Client: The target is a DUF7793 domain-containing protein from Bacteroidota, possibly just one domain of it: MTLTEKYIILESHRSRASITEFWDNGIIFIKLDDNSEVTLTDAKEHHAFLKAKFDGKNKLRVLTESGRYTTIAKEAREFSTLPETNKMTLGSAVIIKSLAHRILINFIISFARQQNMHMRMFENKDNAVEWLLALEDKSI

The starting design is a 63-residue minibinder: SDREAADDVLARLQELANSDYTEADVYELLEYAAERIPFFTKEDYSEAYEIIAVIAERLEAQQ

A model of the two together, with the target as the first chain:
Amino acid sequence: MTLTEKYIILESHRSRASITEFWDNGIIFIKLDDNSEVTLTDAKEHHAFLKAKFDGKNKLRVLTESGRYTTIAKEAREFSTLPETNKMTLGSAVIIKSLAHRILINFIISFARQQNMHMRMFENKDNAVEWLLALEDKSI
Amino acid sequence: SDREAADDVLARLQELANSDYTEADVYELLEYAAERIPFFTKEDYSEAYEIIAVIAERLEAQQ
């Protein structure tokens, strides 16, 4: 059973435009603030949180929730889709709340798939968690 | 050629942005673009993203 109600937040970090939580089920949750722009500095900070949790073997499960009217700076978008930036990530789920975000994230996902990123968008947080927890790490 | 495929996608995006499109038109073009993403440079991707942002914001405003 992969219900979101059955997790405990182990750590929480307030950043400039987001909150990052580490859950006991292994998910790293990033909640983006409304009316904010994700900058290159912000994206690098998120990457550093992932890198600090990566044990060198077990790939990470990342859940990102978009804010209302949240945008992503060009440099942040480019950094976040680099293969090197994502090599420690098993899968990335994005929770979206608007038509514009759905369209833009769908385009980003198309580009990310070239980088062997397992990225998928969701409207429902529980479904995103269920998908992430069902992924198998087949590192070879 | 790779350049021709990338140019075609960018031109179609611009044409769509200047038209009276539906939500279905947008998804159809995004699928077309997705098949040709491997031919994009970083600059092509950035340019396409900006055009798509305009398209997406206008479509959302119509809801």
């Amino acid at each position: 059973m992969t219900l979101t109600e059955k997790y405990i937040i182990l750590e929480s970090h307030r950043s400039r435009a987001s909150i990052t939580e580490f859950w006991d089920n292994g998910i790293i949750f990033i909640k983006l603030d409304d009316n904010s722009e994700v900058t290159l500095t912000d994206a690098k900070e998120h990457h550093a949180f992932l890198k600090a949790k990566f044990d060198g073997k077990n790939k990470l499960r990342v859940l990102t929730e978009s804010g209302r009217y949240t945008t992503i700076a060009k440099e942040a978008r480019e950094f976040s889709t680099l293969p090197e930036t994502n090599k420690m990530t098993l899968g990335s789920a994005v929770i979206i709340k608007s038509l514009a975000h759905r369209i833009l994230i769908n385009f980003i996902i198309s580009f990310a798939r070239q980088q062997n990123m397992h990225m998928r968008m969701f409207e429902n947080k529980d479904n995103a968690v269920e998908w992430l927890l069902a992924l198998e790490d087949k590192s070879i | 050629s790779d350049r021709e495929a990338a140019d075609d996608v960018l031109a179609r995006l611009q044409e769509l942005a200047n038209s009276d499109y539906t939500e279905a038109d947008v998804y159809e073009l995004l699928e077309y673009a997705a098949e040709r993403i491997p031919f994009f440079t970083k600059e092509d991707y950035s340019e396409a993203y900006e055009i798509i942002a305009v398209i997406a914001e206008r479509l959302e405003a119509q809801q």

Where do they meet?

Consultant: On a mostly helical site. The target's Leu99, Ala100, Ile103, Leu104, Phe107, Ile108 and Phe111 form a hydrophobic strip, flanked by its charged Lys74, Arg77 and Glu78. The binder lies against it with helices 2 and 3. Any residue I number above 63 is the target's, and the rest are the binder's. All structures and binding effects here are inferred by computation, not observed.

Client: What does the first mutant, E23M with A34L, do?

Consultant: It is far less likely to bind, by the model. In helix 2, Glu23 originally rests against the target's Leu99, and Ala34 only grazes Ser110. The mutant cannot be placed reliably, so there are no new contacts to interpret. Leucine may be too bulky at 34, but either substitution could be responsible. The starting design stays.

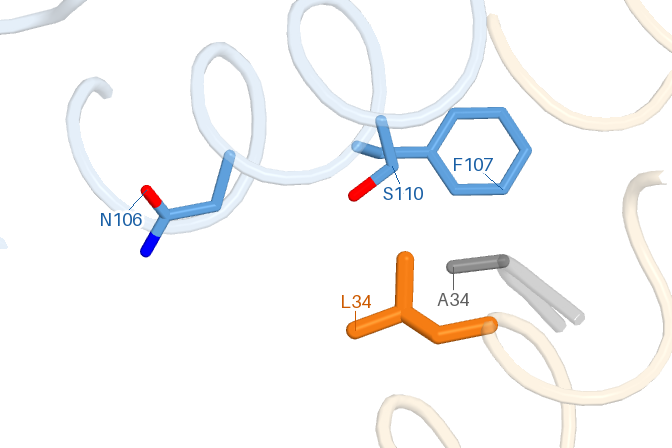
A34L near Asn106, Phe107 and Ser110, with the old side chain gray, the new one orange and the target's residues blue. Here and below, any dashes link polar atoms that lie close in one sampled model; the description keeps to bonds found in a majority of the models.

Client: What about S46Q?

Consultant: The predicted chance of binding is about the same. Ser46, in helix 3, touches the target's Lys74. The longer glutamine keeps that contact, reaches Glu78 and hydrogen-bonds to Arg77. These additions bring no clear benefit, perhaps because pinning down a flexible polar side chain has its own cost. Serine stays.

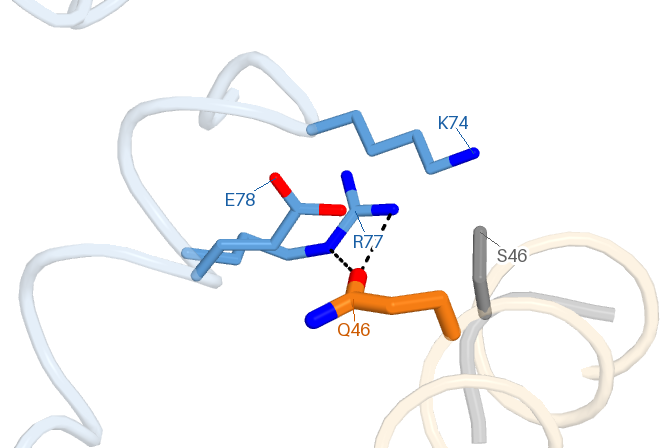
S46Q beside the target's Lys74, Arg77 and Glu78.

Client: And I37A with L59V?

Consultant: The model makes binding far less likely. Ile37 in helix 2 covers the target's Phe107, Ser110, Phe111 and Gln114, while Leu59 in helix 3 meets Leu99. With both shortened, no dependable complex emerges. Losing hydrophobic bulk at both ends of the strip is a plausible cause, and neither substitution is kept.

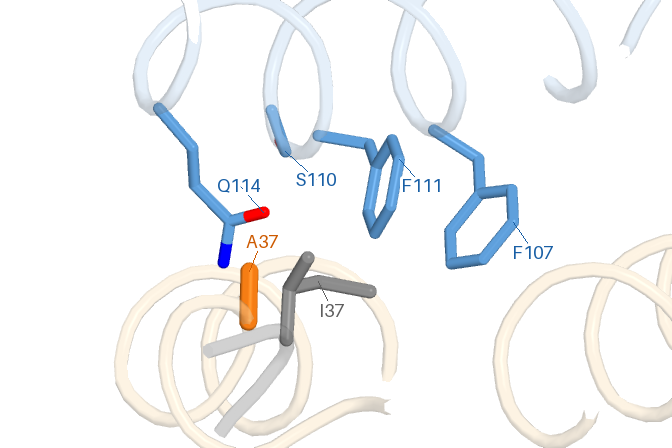
I37A with the target's Phe107, Ser110, Phe111 and Gln114.

Client: How does L29A with P38E fare?

Consultant: This mutant is more likely to bind, by the model, and becomes the best design so far. Both positions are in helix 2. Neither leucine nor alanine at 29 makes lasting contact with the target, and Glu38 only brushes the Gln114 that Pro38 lies against.

Elsewhere, Leu30 gains the target's Asn106, Ser46 hydrogen-bonds to Glu78, and Glu60 bonds to the Leu99 backbone, although Ile37 loses Gln114. Replacing proline may let the helix settle differently, but the pair's effects cannot be separated.

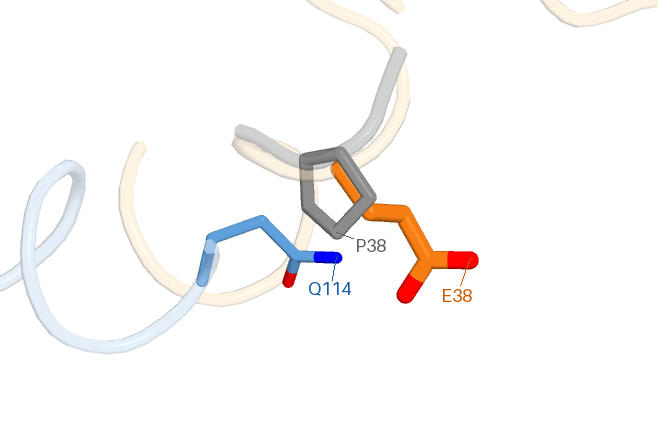
P38E next to the target's Gln114.

Client: What happens with Y27F and E50D on top of that?

Consultant: Binding becomes more likely in the model, and both carry forward. Tyr27 in helix 2 contacts the target's Ile103, whereas phenylalanine also reaches Leu99 and Arg102. In helix 3, the shorter Asp50 preserves Glu50's salt bridge to Arg77. Ile37 also regains Gln114. A ring without a hydroxyl may suit this greasy patch, though the aspartate could contribute too.

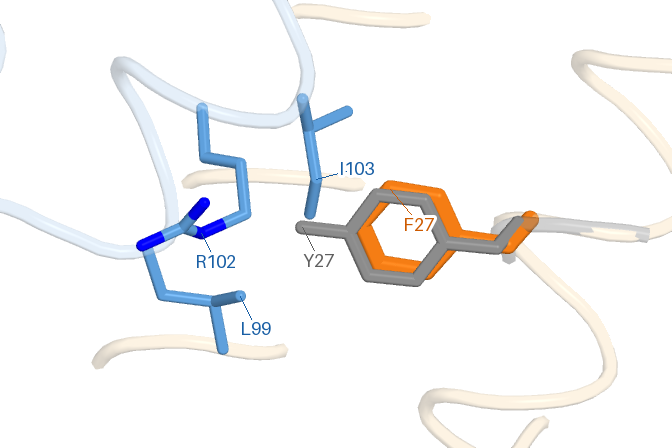
Y27F among the target's Leu99, Arg102 and Ile103.

Client: What does E38K do?

Consultant: It leaves the modelled likelihood of binding essentially unchanged. Glutamate and lysine both lie against the target's Gln114 in this setting, suggesting that the sign of the charge matters little here. Glu38 stays.

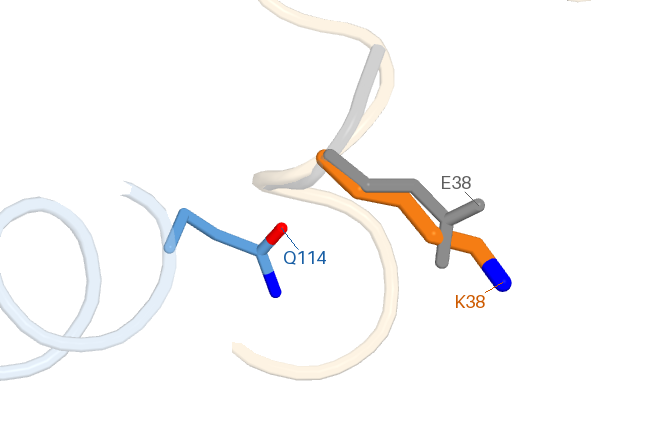
E38K beside the target's Gln114.

Client: And E38P together with Y45E?

Consultant: That pair is far less likely to bind than the best design so far, the model says, and is dropped. Tyr45 in helix 3 sits against the target's Phe107 and Phe111. Glutamate still touches both and adds a salt bridge to Arg77, but a charge beside those rings is probably costly. Proline loosens position 38's contact with Gln114, and the hydrogen bonds from Ser46 to Glu78 and Glu60 to Leu99 disappear. Either substitution may contribute.

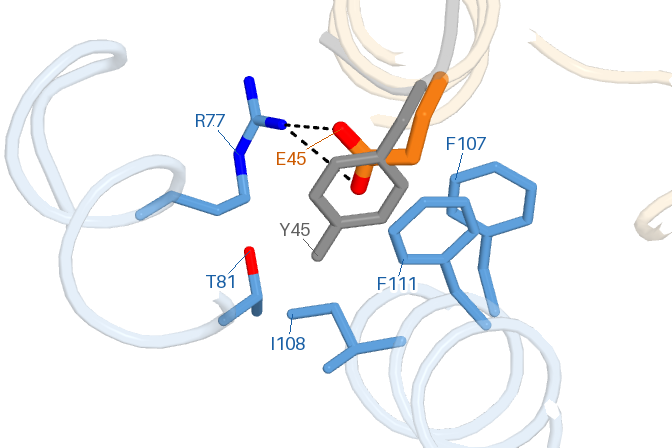
Y45E with the target's Arg77, Phe107 and Phe111.

Client: How about K42V with Y49Q?

Consultant: Predicted binding is far less likely, so neither is kept. Position 42 in helix 3 hardly reaches the target with either side chain. Tyr49, however, spans the target's Arg77, Leu104, Phe107 and Ile108. Glutamine hydrogen-bonds to Arg77 but gives up Leu104 and Ile108, while Glu60 loses its bonds to Ser98 and Leu99. I suspect the missing ring, though this mutant does not isolate it.

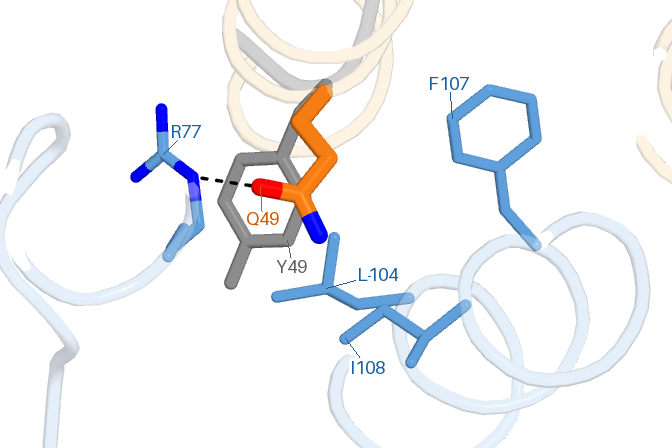
Y49Q facing the target's Arg77, Leu104, Phe107 and Ile108.

Client: What comes of S46Y with D50E?

Consultant: By the model, a design far less likely to bind. Ser46 touches the target's Lys74 and hydrogen-bonds to Glu78, whereas tyrosine merely leans on Glu78. Glu50 keeps the Arg77 salt bridge, but Ile37 loses Gln114 and Ala53 loses Leu104. The added bulk may nudge the binder out of position. Ser46 and Asp50 stay.

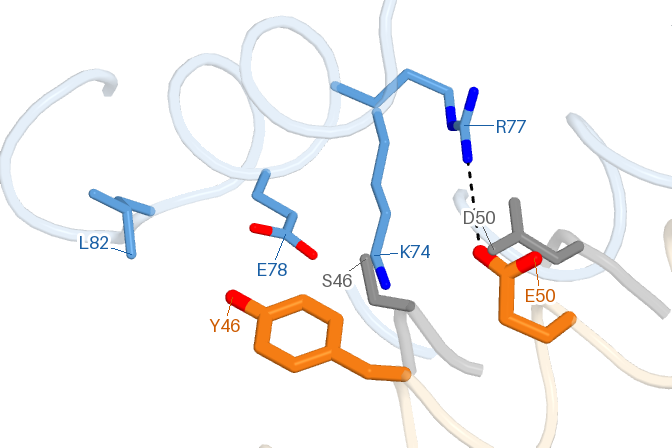
S46Y and D50E near the target's Lys74, Arg77, Glu78 and Leu82.

Client: And Y45F with A53S?

Consultant: The model finds it about as likely to bind. Phe45 keeps the target's Phe107 and Phe111 and adds Ile108, while serine at 53, further along helix 3, weakens alanine's contact with Leu104. The tyrosine hydroxyl looks dispensable, although a gain and a loss could be cancelling. Neither is adopted.

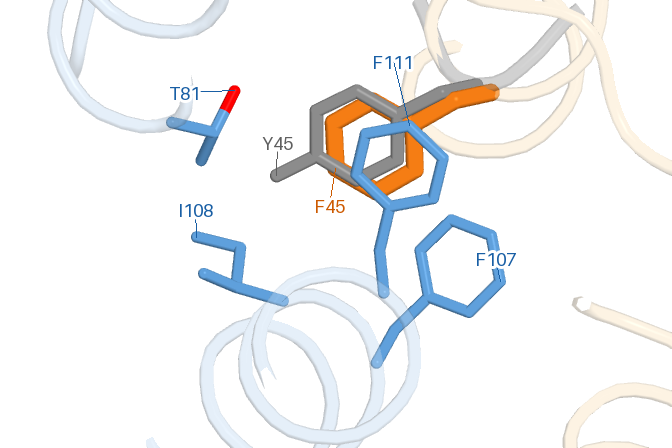
Y45F beside the target's Thr81, Phe107, Ile108 and Phe111.

Client: What about K42M?

Consultant: It is more likely to bind, according to the model, and becomes the best design so far. Lys42 only skims the target's Glu78 and Leu82, while methionine settles against Glu78 and Phe111. This substitution stands alone, so it earns the credit. Its flexible, uncharged side chain probably extends the hydrophobic cover over Phe111.

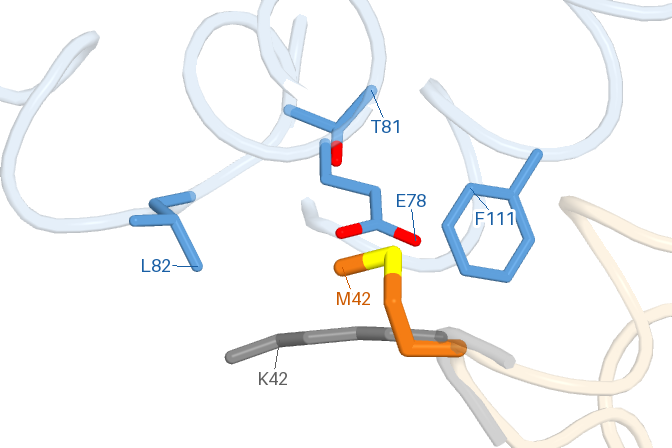
K42M with the target's Glu78, Thr81, Leu82 and Phe111.

Client: How does Y45K with L59D do?

Consultant: Its computed chance of binding is far lower, and it is set aside. Tyr45 contacts the target's Thr81, Phe107 and Phe111, and Leu59 contacts Leu99. The mutant has no trustworthy bound arrangement. Both substitutions put charges where hydrophobic surfaces meet, which plausibly explains the loss.

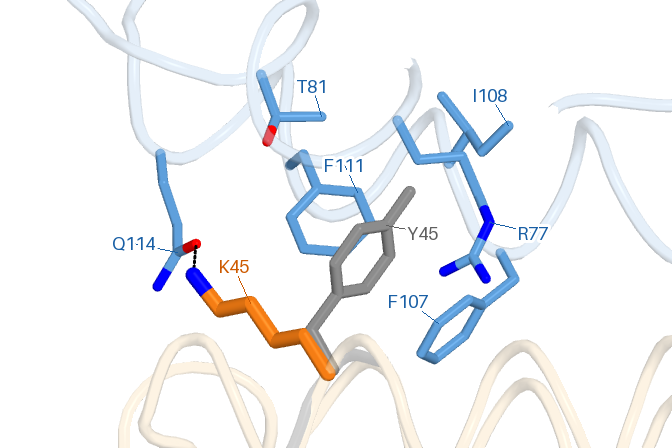
Y45K near the target's Thr81, Phe107 and Phe111.

Client: And L30I with L59M?

Consultant: Far less likely to bind, by the model, so both leucines remain. Leu30 in helix 2 fits against the target's Ile103, Asn106 and Phe107, but isoleucine scarcely reaches them. Met59 keeps Leu99 and adds Ile103, yet Glu23 loses Leu99 and the binder's loop residue Phe40 loses Phe107. Branching closer to the backbone may spoil the fit at 30, though methionine could share the blame.

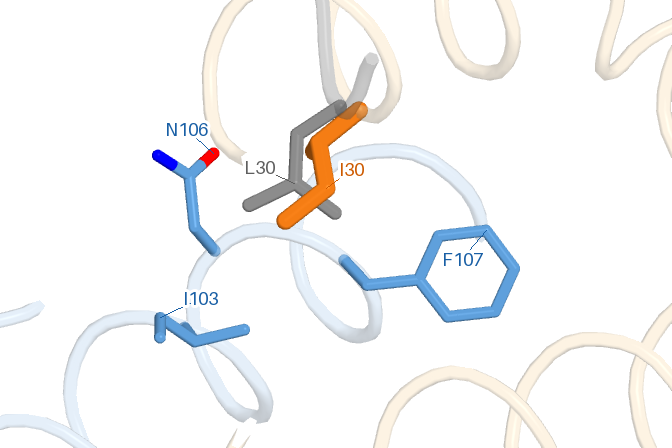
L30I facing the target's Ile103, Asn106 and Phe107.

Client: What is the effect of E60I?

Consultant: The model rates binding less likely. Glu60, late in helix 3, hydrogen-bonds to the target's Ser98 and to the backbone of Leu99 and Ala100, where a target helix begins. Isoleucine touches Leu99 and Ala100, but its side chain cannot make those bonds, which probably explains the decline. Tyr45 also gains Ile108, while Ala53 loses Leu104. Glu60 stays.

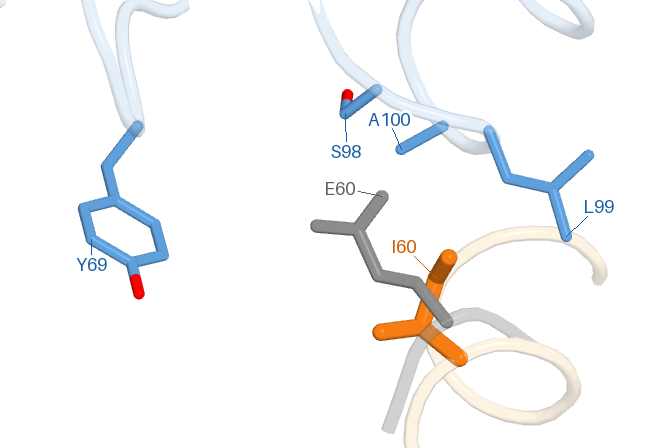
E60I beside the target's Tyr69, Ser98, Leu99 and Ala100.

Client: What about Y49R?

Consultant: This substitution alone makes binding far less likely in the model. Tyrosine lies across the target's Arg77, Leu104, Phe107 and Ile108, and with arginine the binder finds no convincing placement. A positive charge would presumably suit neither the hydrophobic residues nor Arg77. Tyr49 is retained.

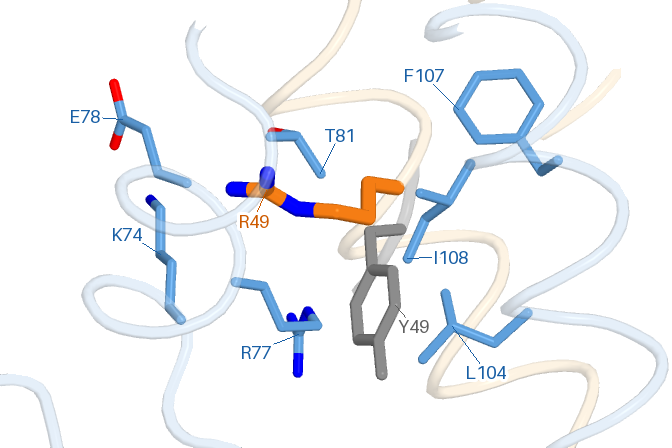
Y49R with the target's Arg77, Leu104, Phe107 and Ile108.

Client: And E60Q?

Consultant: The predicted likelihood of binding holds about level. Glutamine preserves glutamate's hydrogen bonds to the target's Ser98, Leu99 and Ala100, while Glu38 picks up Gln114 and Tyr45 picks up Ile108. Taken with E60I, this suggests that hydrogen bonding matters more than charge at 60. The best design so far is unchanged.

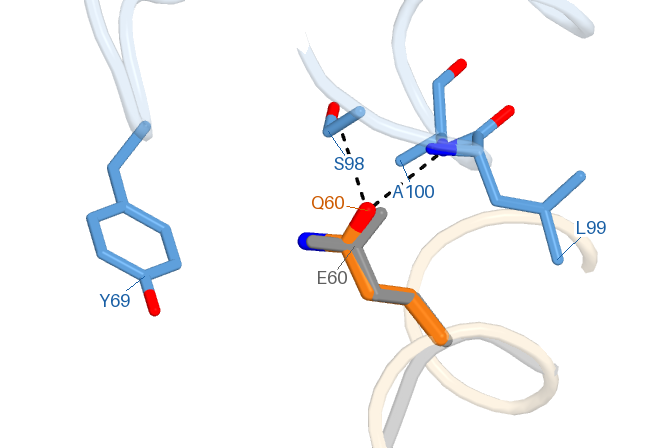
E60Q near the target's Tyr69, Ser98, Leu99 and Ala100.

Client: Which design is best overall?

Consultant: The one carrying Y27F, L29A, P38E, K42M and E50D, which by the model is far more likely to bind than the starting design: SDREAADDVLARLQELANSDYTEADVFEALEYAAERIEFFTMEDYSEAYDIIAVIAERLEAQQ

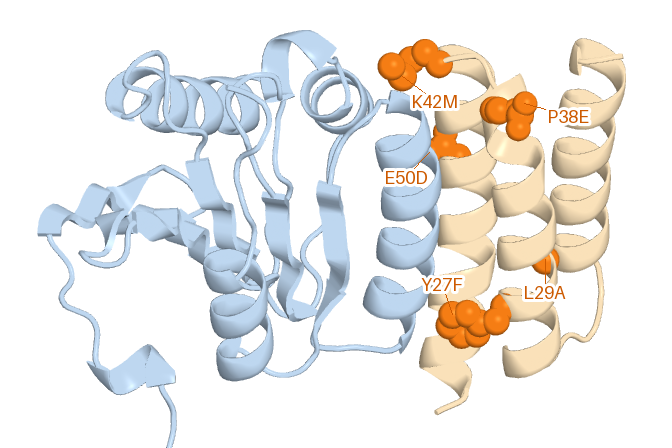
The whole final complex, with the target pale blue, the binder pale orange and the side chains that differ from the start as orange spheres.

Client: So what does this target want from a binder?

Consultant: The predictions favor close-fitting hydrophobic cover along its strip. From binder helix 2, Val26, Phe27 and Leu30 gather around the target's Ile103, and Ile37 meets Phe107 and Phe111. From helix 3, Met42 and an aromatic ring at 45 cover Phe111, Tyr49 and Ile52 cover Leu104 and Phe107, and Leu59 meets Leu99.

At the edges, they favor polar partners: serine or glutamine at 46, aspartate at 50 facing the target's Arg77, and glutamate or glutamine at 60 to bond with the target's backbone. Position 38 accepts either charge.

They argue against arginine at 49 and against removing the hydrogen bonds at 60. With less certainty, because the evidence comes from paired substitutions, they also discourage charges at 45 or 59, smaller side chains at 37, 49 or 59, isoleucine at 30, leucine at 34, proline at 38 and a bulky ring at 46.